The target was the large polyvalent protein associated domain-containing protein of Acidithiobacillus.

Target sequence: MAIMTQEKKATIATELKKFMPKDWKYSLSVRHHSEIVMIIRSAPIDLLEASGHAGDKECRVSRYFRPAELFPKNPELAELFGKIKDALNLGNYDKSDVMTDYFDVGHYVDLRIGKWDKPFQIAA

Starting nanobody (both chains numbered sequentially): QVQLQESGGGLVQAGSSLRLACAATGSTSGILGMGWYRQAPGKQRGMVAIIDPNGHTDYADSVKGRFTISRDNAKNTVYLQMNSLKPEDTATYYCHALADDEDDDDGDLEDYWGQGTQVTVSS

This is the structural model for those sequences.
Amino acid sequence: MAIMTQEKKATIATELKKFMPKDWKYSLSVRHHSEIVMIIRSAPIDLLEASGHAGDKECRVSRYFRPAELFPKNPELAELFGKIKDALNLGNYDKSDVMTDYFDVGHYVDLRIGKWDKPFQIAA
Amino acid sequence: QVQLQESGGGLVQAGSSLRLACAATGSTSGILGMGWYRQAPGKQRGMVAIIDPNGHTDYADSVKGRFTISRDNAKNTVYLQMNSLKPEDTATYYCHALADDEDDDDGDLEDYWGQGTQVTVSS
């Protein structure tokens, strides 16, 4: 059974702080007691364009994304998002078996660039 | 808003111990972690130790085994016990808190800093 707590959120937040650029703005929240949600609200780089979503207000990054595929032309962003993925998955596991309809994950992860009612903004 | 007040710094001889304290006041319910950073002249501010609400800690390699961070949740206070001090530990030590607004899931994570306390270790 997937479980996300405020305590696990705090551990993830302090891990993110170790490497996240200081001029990026992002939020972190717990949804349905089972999911960690990270929304990147602004950065000095057009993340929507860099990820192939130019002109959009938001992008929900796949839970199984591969950083190099998300940013194929920007290895520094790919590396950073790899660290983000690792931090969001701290203490996580996936013991699911689709052959038997057995689903056992530690928690779910929802990473977004922007939000529909508060779009991503390029910082000055 | 979170306010941080450091205390416990001073001038000591190499090999001595000091205990720093940092009291948090204001909107402390949103604190996700607290810690200590330090900055020597001409250097960038660097992490020394951090502690989360679960009591998980992490330390810079240069202080492991000598420094211990701890927390008193009843007083919203963190401590840094610094043993076996070296001249290289000389720096301004800053308390840090990482916090959000519990009432706003869309609120950004924010860094809060104290004014700093000087630690000087003489040989």

All structures and binding outcomes here were computational predictions, untested by experiment.

## Mutant 1: three CDR3 positions

The substitutions were Asp105→Asn + Asp108→Tyr + Leu109→Lys. Asp105 had rested on target Ser29, Asp108 had formed a salt bridge with target Arg41, and Leu109 had paired backbones with target Tyr26. Taken together, they appeared to strongly disfavor predicted binding. No reliable pose emerged. Losing two acids and adding a lysine may have suited this basic surface poorly.

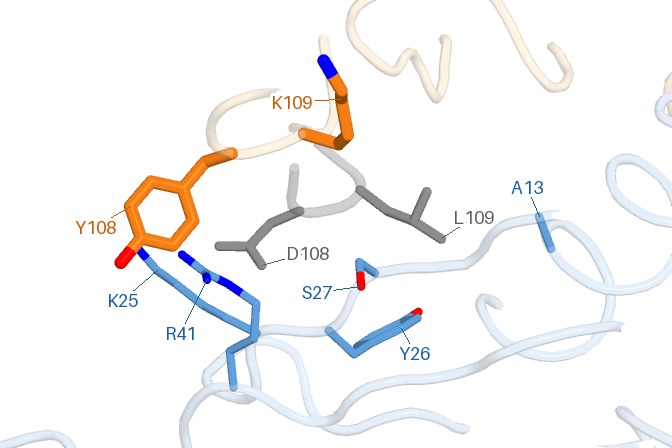
Leu109→Lys and Asp108→Tyr are overlaid on the earlier pose near target Lys25, Tyr26 and Arg41, with old side chains gray, new ones orange and target residues blue. The close-ups each come from a single predicted structure, whose polar contacts are dashed; the text counts only contacts that most of the models share.

## Mutant 2: positions 50, 105 and 108

In Ile50→Leu + Asp105→Gly + Asp108→Ser, the CDR2 isoleucine had grazed target Thr14 and Lys18, while the aspartates had met target Ser29 and Arg41. The set amounted to a large downgrade to predicted binding. The complex could not be modelled confidently, perhaps because CDR3 had again lost negative charge.

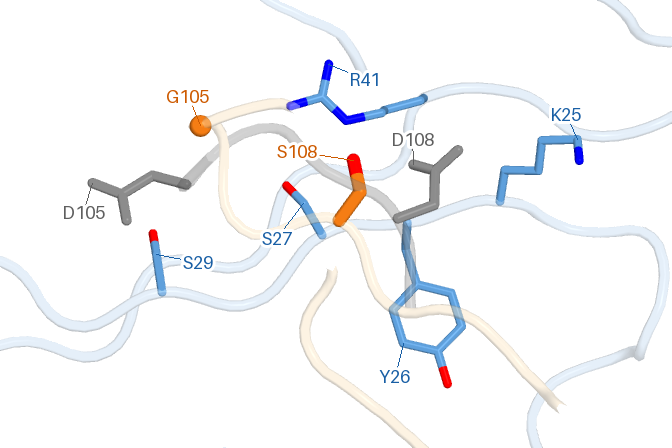
Asp108→Ser and Asp105→Gly are shown with target Lys25, Ser29 and Arg41.

## Mutant 3: position 107

Gly107→Glu replaced a CDR3 residue that only brushed target Tyr26 and Ser27. With it, the binder was predicted to grip the target about the same, and the starting design remained the current lead. The glutamate merely skimmed Ser27, apparently finding no partner for its charge.

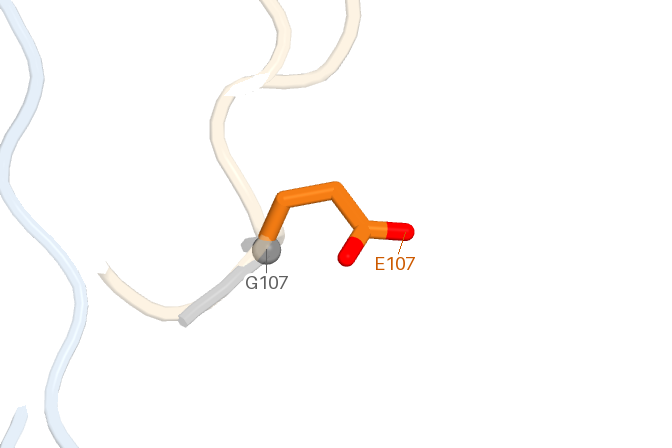
Gly107→Glu is shown with no target residue near enough to draw.

## Mutant 4: position 33

Gly33→Ala added a methyl group where CDR1 lightly touched target Thr14. Taken on its own, it appeared to disfavor predicted binding. No dependable pose was found. Space beside the target helix may have been tight, or the loop may have needed glycine's backbone freedom.

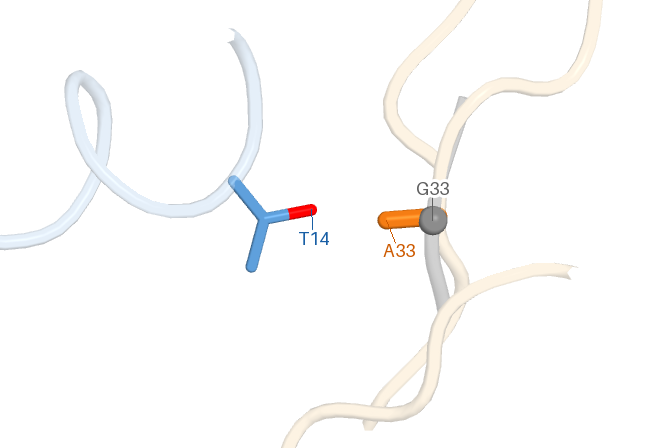
Gly33→Ala is shown beside target Thr14.

## Mutant 5: three aspartates

Asp58→Val + Asp105→Ile + Asp108→Thr replaced residues that had engaged target Lys18, Ser29 and Arg41, respectively. The result was a severe downgrade to predicted binding. The binder had no convincing placement, plausibly because these neutral side chains could not sustain the salt bridges to Lys18 and Arg41.

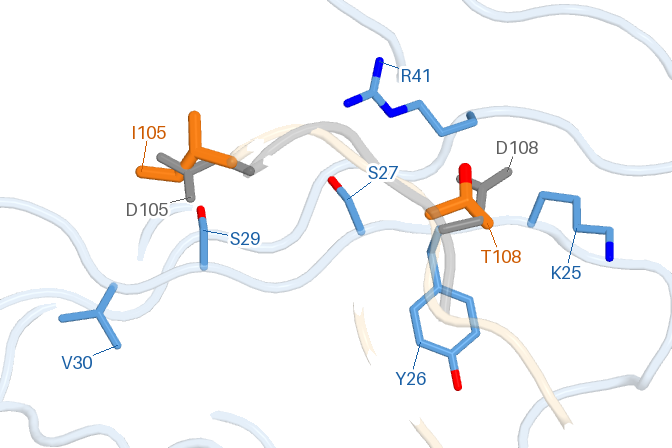
Asp108→Thr and Asp105→Ile are shown with target Lys25, Ser29 and Arg41.

## Mutant 6: positions 53, 96 and 109

Pro53→Asp + His96→Val + Leu109→Phe altered residues lying against target Ala10, Lys17 and Tyr26, respectively. With these, the binder was predicted to grip far worse, and its pose was uncertain. A bulky ring at 109 or the loss of proline's rigidity could have been responsible, but the effects were inseparable.

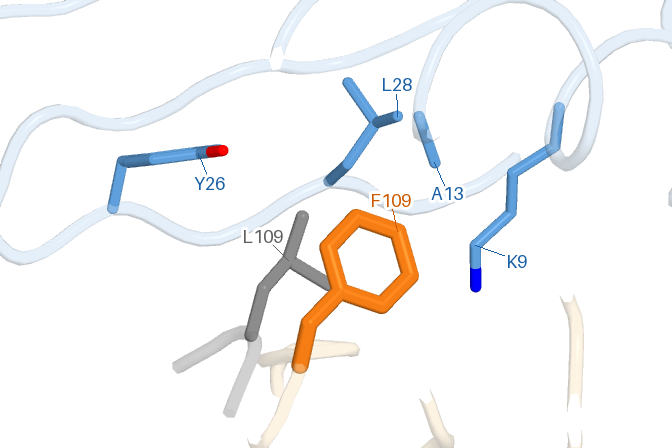
Leu109→Phe is shown among target Ala13, Tyr26 and Leu28.

## Mutant 7: positions 32, 100 and 105

The substitutions were Leu32→Tyr + Asp100→Glu + Asp105→Ser. Leu32 had nestled against target Lys9, Ala10 and Ala13, Asp100 had paired with that lysine, and Asp105 had touched target Ser29. Together, they appeared to weigh heavily against predicted binding. No trustworthy pose resulted. Two larger side chains may have crowded the region around Lys9.

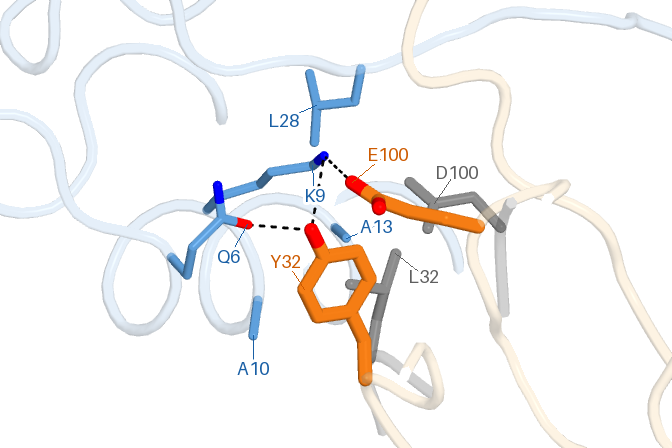
Leu32→Tyr and Asp100→Glu are shown with target Lys9, Ala10 and Ala13.

## Mutant 8: position 98

Leu98→Val shortened a CDR3 side chain that had leaned on target Ala13. This was an upgrade to predicted binding, and the mutant became the current lead. Val98 packed against target Thr14 and Lys17, while binder Leu109 gained contact with Ala13 and a backbone hydrogen bond to Lys17. The smaller residue probably let the loop settle closer to the helix.

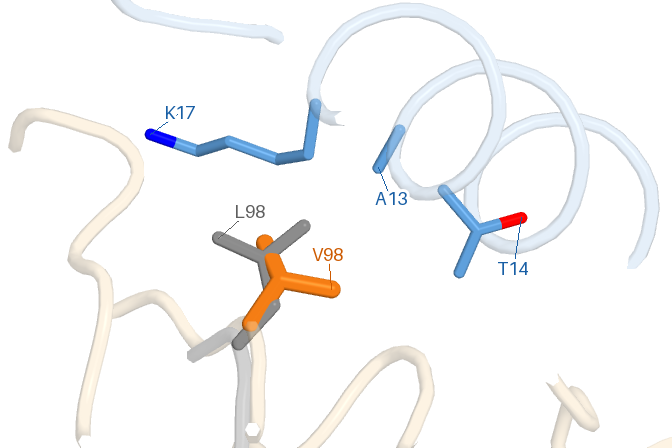
Leu98→Val is shown with target Ala13, Thr14 and Lys17.

## Mutant 9: positions 100, 103 and 109

In Asp100→Glu + Asp103→Tyr + Leu109→Met, Asp100 had paired with target Lys9, Asp103 had lacked a steady partner, and Leu109 had sat against target Ala13, Tyr26 and Leu28. With this set, the binder was predicted to hold on far worse than the current lead. Its position was unresolved. Flexible methionine may have fitted leucine's niche poorly, though either other substitution could have contributed.

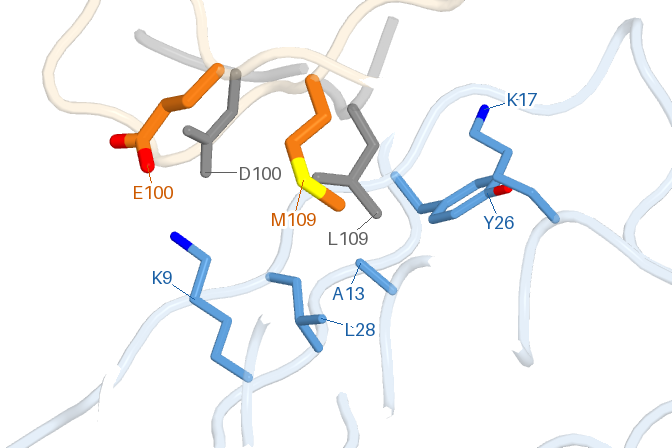
Leu109→Met and Asp100→Glu are overlaid on the earlier pose near target Lys9, Tyr26 and Leu28.

## Mutant 10: positions 50, 100 and 108

Ile50→Val + Asp100→Asn + Asp108→Gln changed a residue touching target Lys18 and two that formed salt bridges with target Lys9 and Arg41. Taken as a group, they appeared to favor predicted binding, and all three entered the current lead.

Val50 met target Thr14, Asn100 hydrogen-bonded to Lys9 and the backbone of target Leu28, and Gln108 hydrogen-bonded to Arg41. Binder Asp105 left target Ser29. Neither salt bridge was therefore indispensable. Amides, which both donate and accept hydrogen bonds, may have served instead, although no single substitution could be credited.

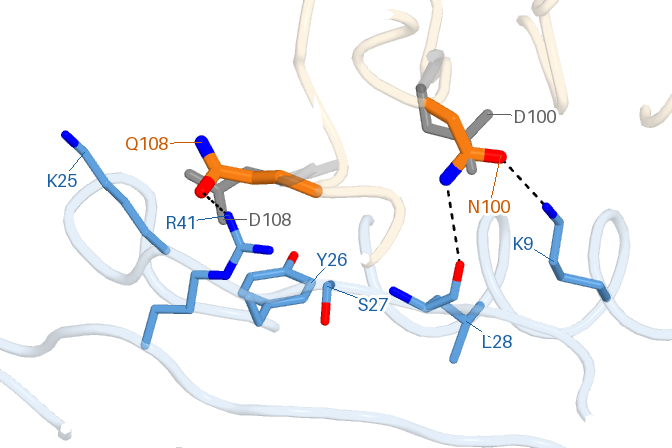
Asp108→Gln and Asp100→Asn are shown with target Lys9, Leu28 and Arg41.

## Mutant 11: position 58

Asp58→Tyr replaced a CDR2 acid that formed a salt bridge with target Lys18 but lay near the like charge of target Glu15. It was a major downgrade to predicted binding, leaving no credible pose. The salt bridge probably mattered more than the repulsion, though tyrosine's bulk may also have interfered.

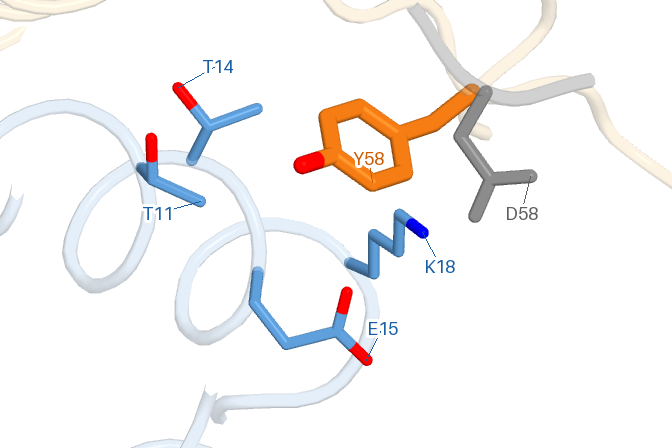
Asp58→Tyr is shown near target Glu15 and Lys18.

## Mutant 12: position 107 in a new setting

Gly107→Glu was repeated in the current lead, where the glycine now paired backbones with target Leu28. With it, the binder was predicted to grip worse. Glu107 kept that pairing, formed a salt bridge with target Lys9 and touched target Ser29. However, binder Asp106 lost target Ile39 and Lys115, and binder Leu109 stopped packing against target Lys17. In this setting, the new bridge seemed to cost neighboring contacts.

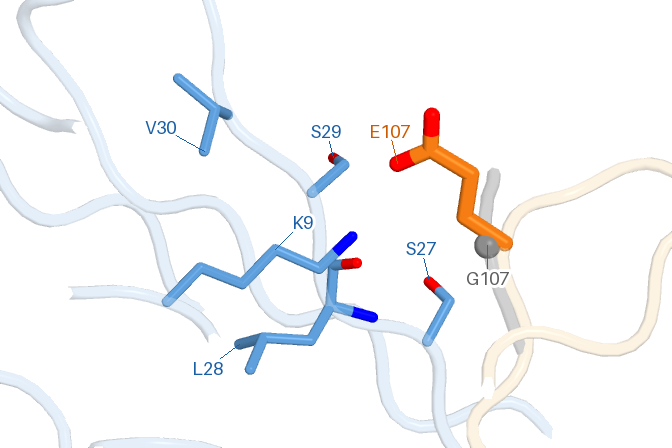
Gly107→Glu is shown with target Lys9, Leu28 and Ser29.

## Mutant 13: positions 50, 54 and 107

In Val50→Ile + Asn54→Tyr + Gly107→Glu, the original residues had touched target Thr14, Glu7 and Leu28, respectively. Together, they appeared neutral for predicted binding, so the current lead was retained. Ile50 added target Lys18, Tyr54 spread over target Gln6, Glu7 and Ala10, and Glu107 again reached target Lys9. Binder Asp52 lost its hydrogen bond to target Thr11. Comparison with mutant 12 suggested that the CDR2 pair offset the glutamate's cost.

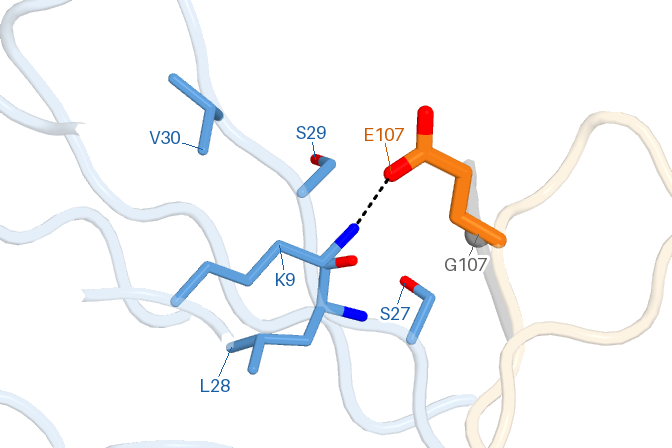
Gly107→Glu is shown near target Lys9, Leu28 and Ser29.

## Mutant 14: positions 32, 54 and 58

Leu32→Tyr + Asn54→Asp + Asp58→Ser altered residues that had contacted target Ala10 and Ala13, Glu7, and Lys18, respectively. The combination was a steep downgrade to predicted binding, with no well-defined pose. Possible causes included crowding at 32, repulsion between Asp54 and Glu7, and loss of the Lys18 salt bridge.

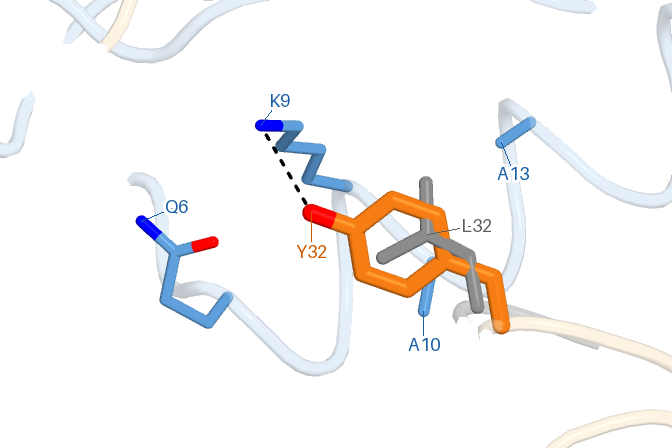
Leu32→Tyr is shown with target Lys9, Ala10 and Ala13.

## Mutant 15: three CDR2 positions

The substitutions were Val50→Ile + Asn54→Tyr + Asp58→Glu. Val50 had touched target Thr14, Asn54 had hydrogen-bonded to the backbone of target Glu7, and Asp58 had paired with target Lys18. With them, the binder was predicted to grip better, and the mutant became the current lead.

Ile50 stayed on Thr14, Glu58 preserved the salt bridge, and Tyr54 covered target Gln6, Glu7 and Ala10. Binder His56 gained a hydrogen bond to Glu7, while binder Leu32 and Asp52 each lost one elsewhere. Broader packing with the charge retained may have explained the gain, but no substitution was tested alone.

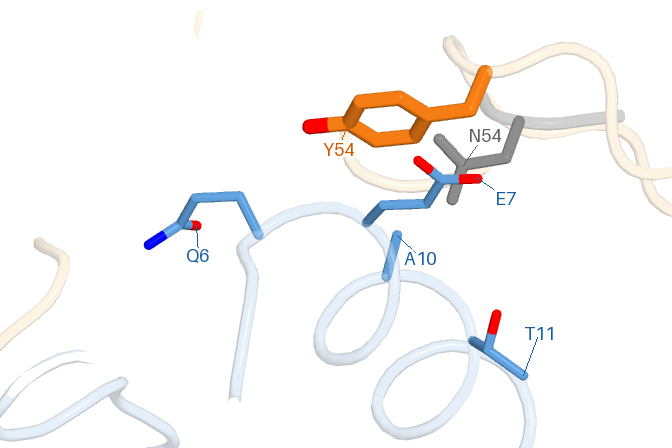
Asn54→Tyr is shown with target Gln6, Glu7 and Ala10.

## What the predictions favored

Mutant 15 was the best design overall, with a confidently modelled interface and far better predicted binding than the start. It carried Asn54→Tyr + Asp58→Glu + Leu98→Val + Asp100→Asn + Asp108→Gln, with Ile50 restored.

Final sequence: QVQLQESGGGLVQAGSSLRLACAATGSTSGILGMGWYRQAPGKQRGMVAIIDPYGHTEYADSVKGRFTISRDNAKNTVYLQMNSLKPEDTATYYCHAVANDEDDDDGQLEDYWGQGTQVTVSS

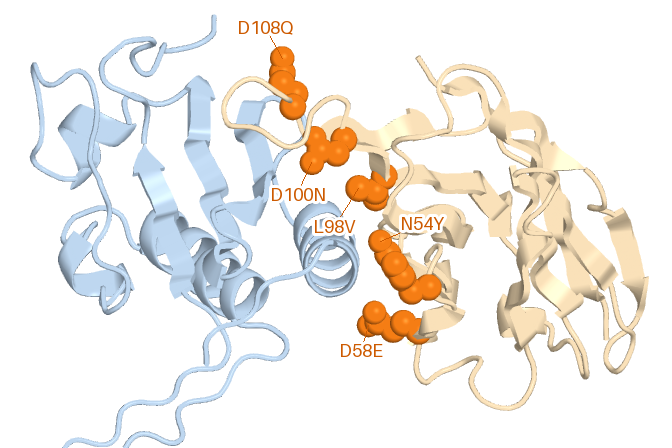
The final complex is shown with the target pale blue, the binder pale orange and side chains differing from the start as orange spheres.

Along the target helix, the predictions favored compact binder residues: Leu32, Gly33, Ile50 and Val98 around target Ala10, Ala13 and Thr14. An aromatic ring fitted at binder position 54, near the helix's start. At the target's strand edge, they favored binder Leu109 against Tyr26 and Leu28, with amides accommodated at binder positions 100 and 108.

The target's lysines called for acidic partners: Asp or Glu at binder position 58 for Lys18, and, in the final model, Asp103 for Lys9, Asp105 for Lys115, Asp106 for Lys118 and Asp111 for Lys17.

The clearest substitutions to avoid were alanine at binder position 33 and tyrosine at 58, while glutamate at 107 was neutral at best. Every mutant that replaced binder Leu32, Asp105 or Leu109, or placed glutamate at 100, also had much poorer predicted binding, though always alongside other substitutions.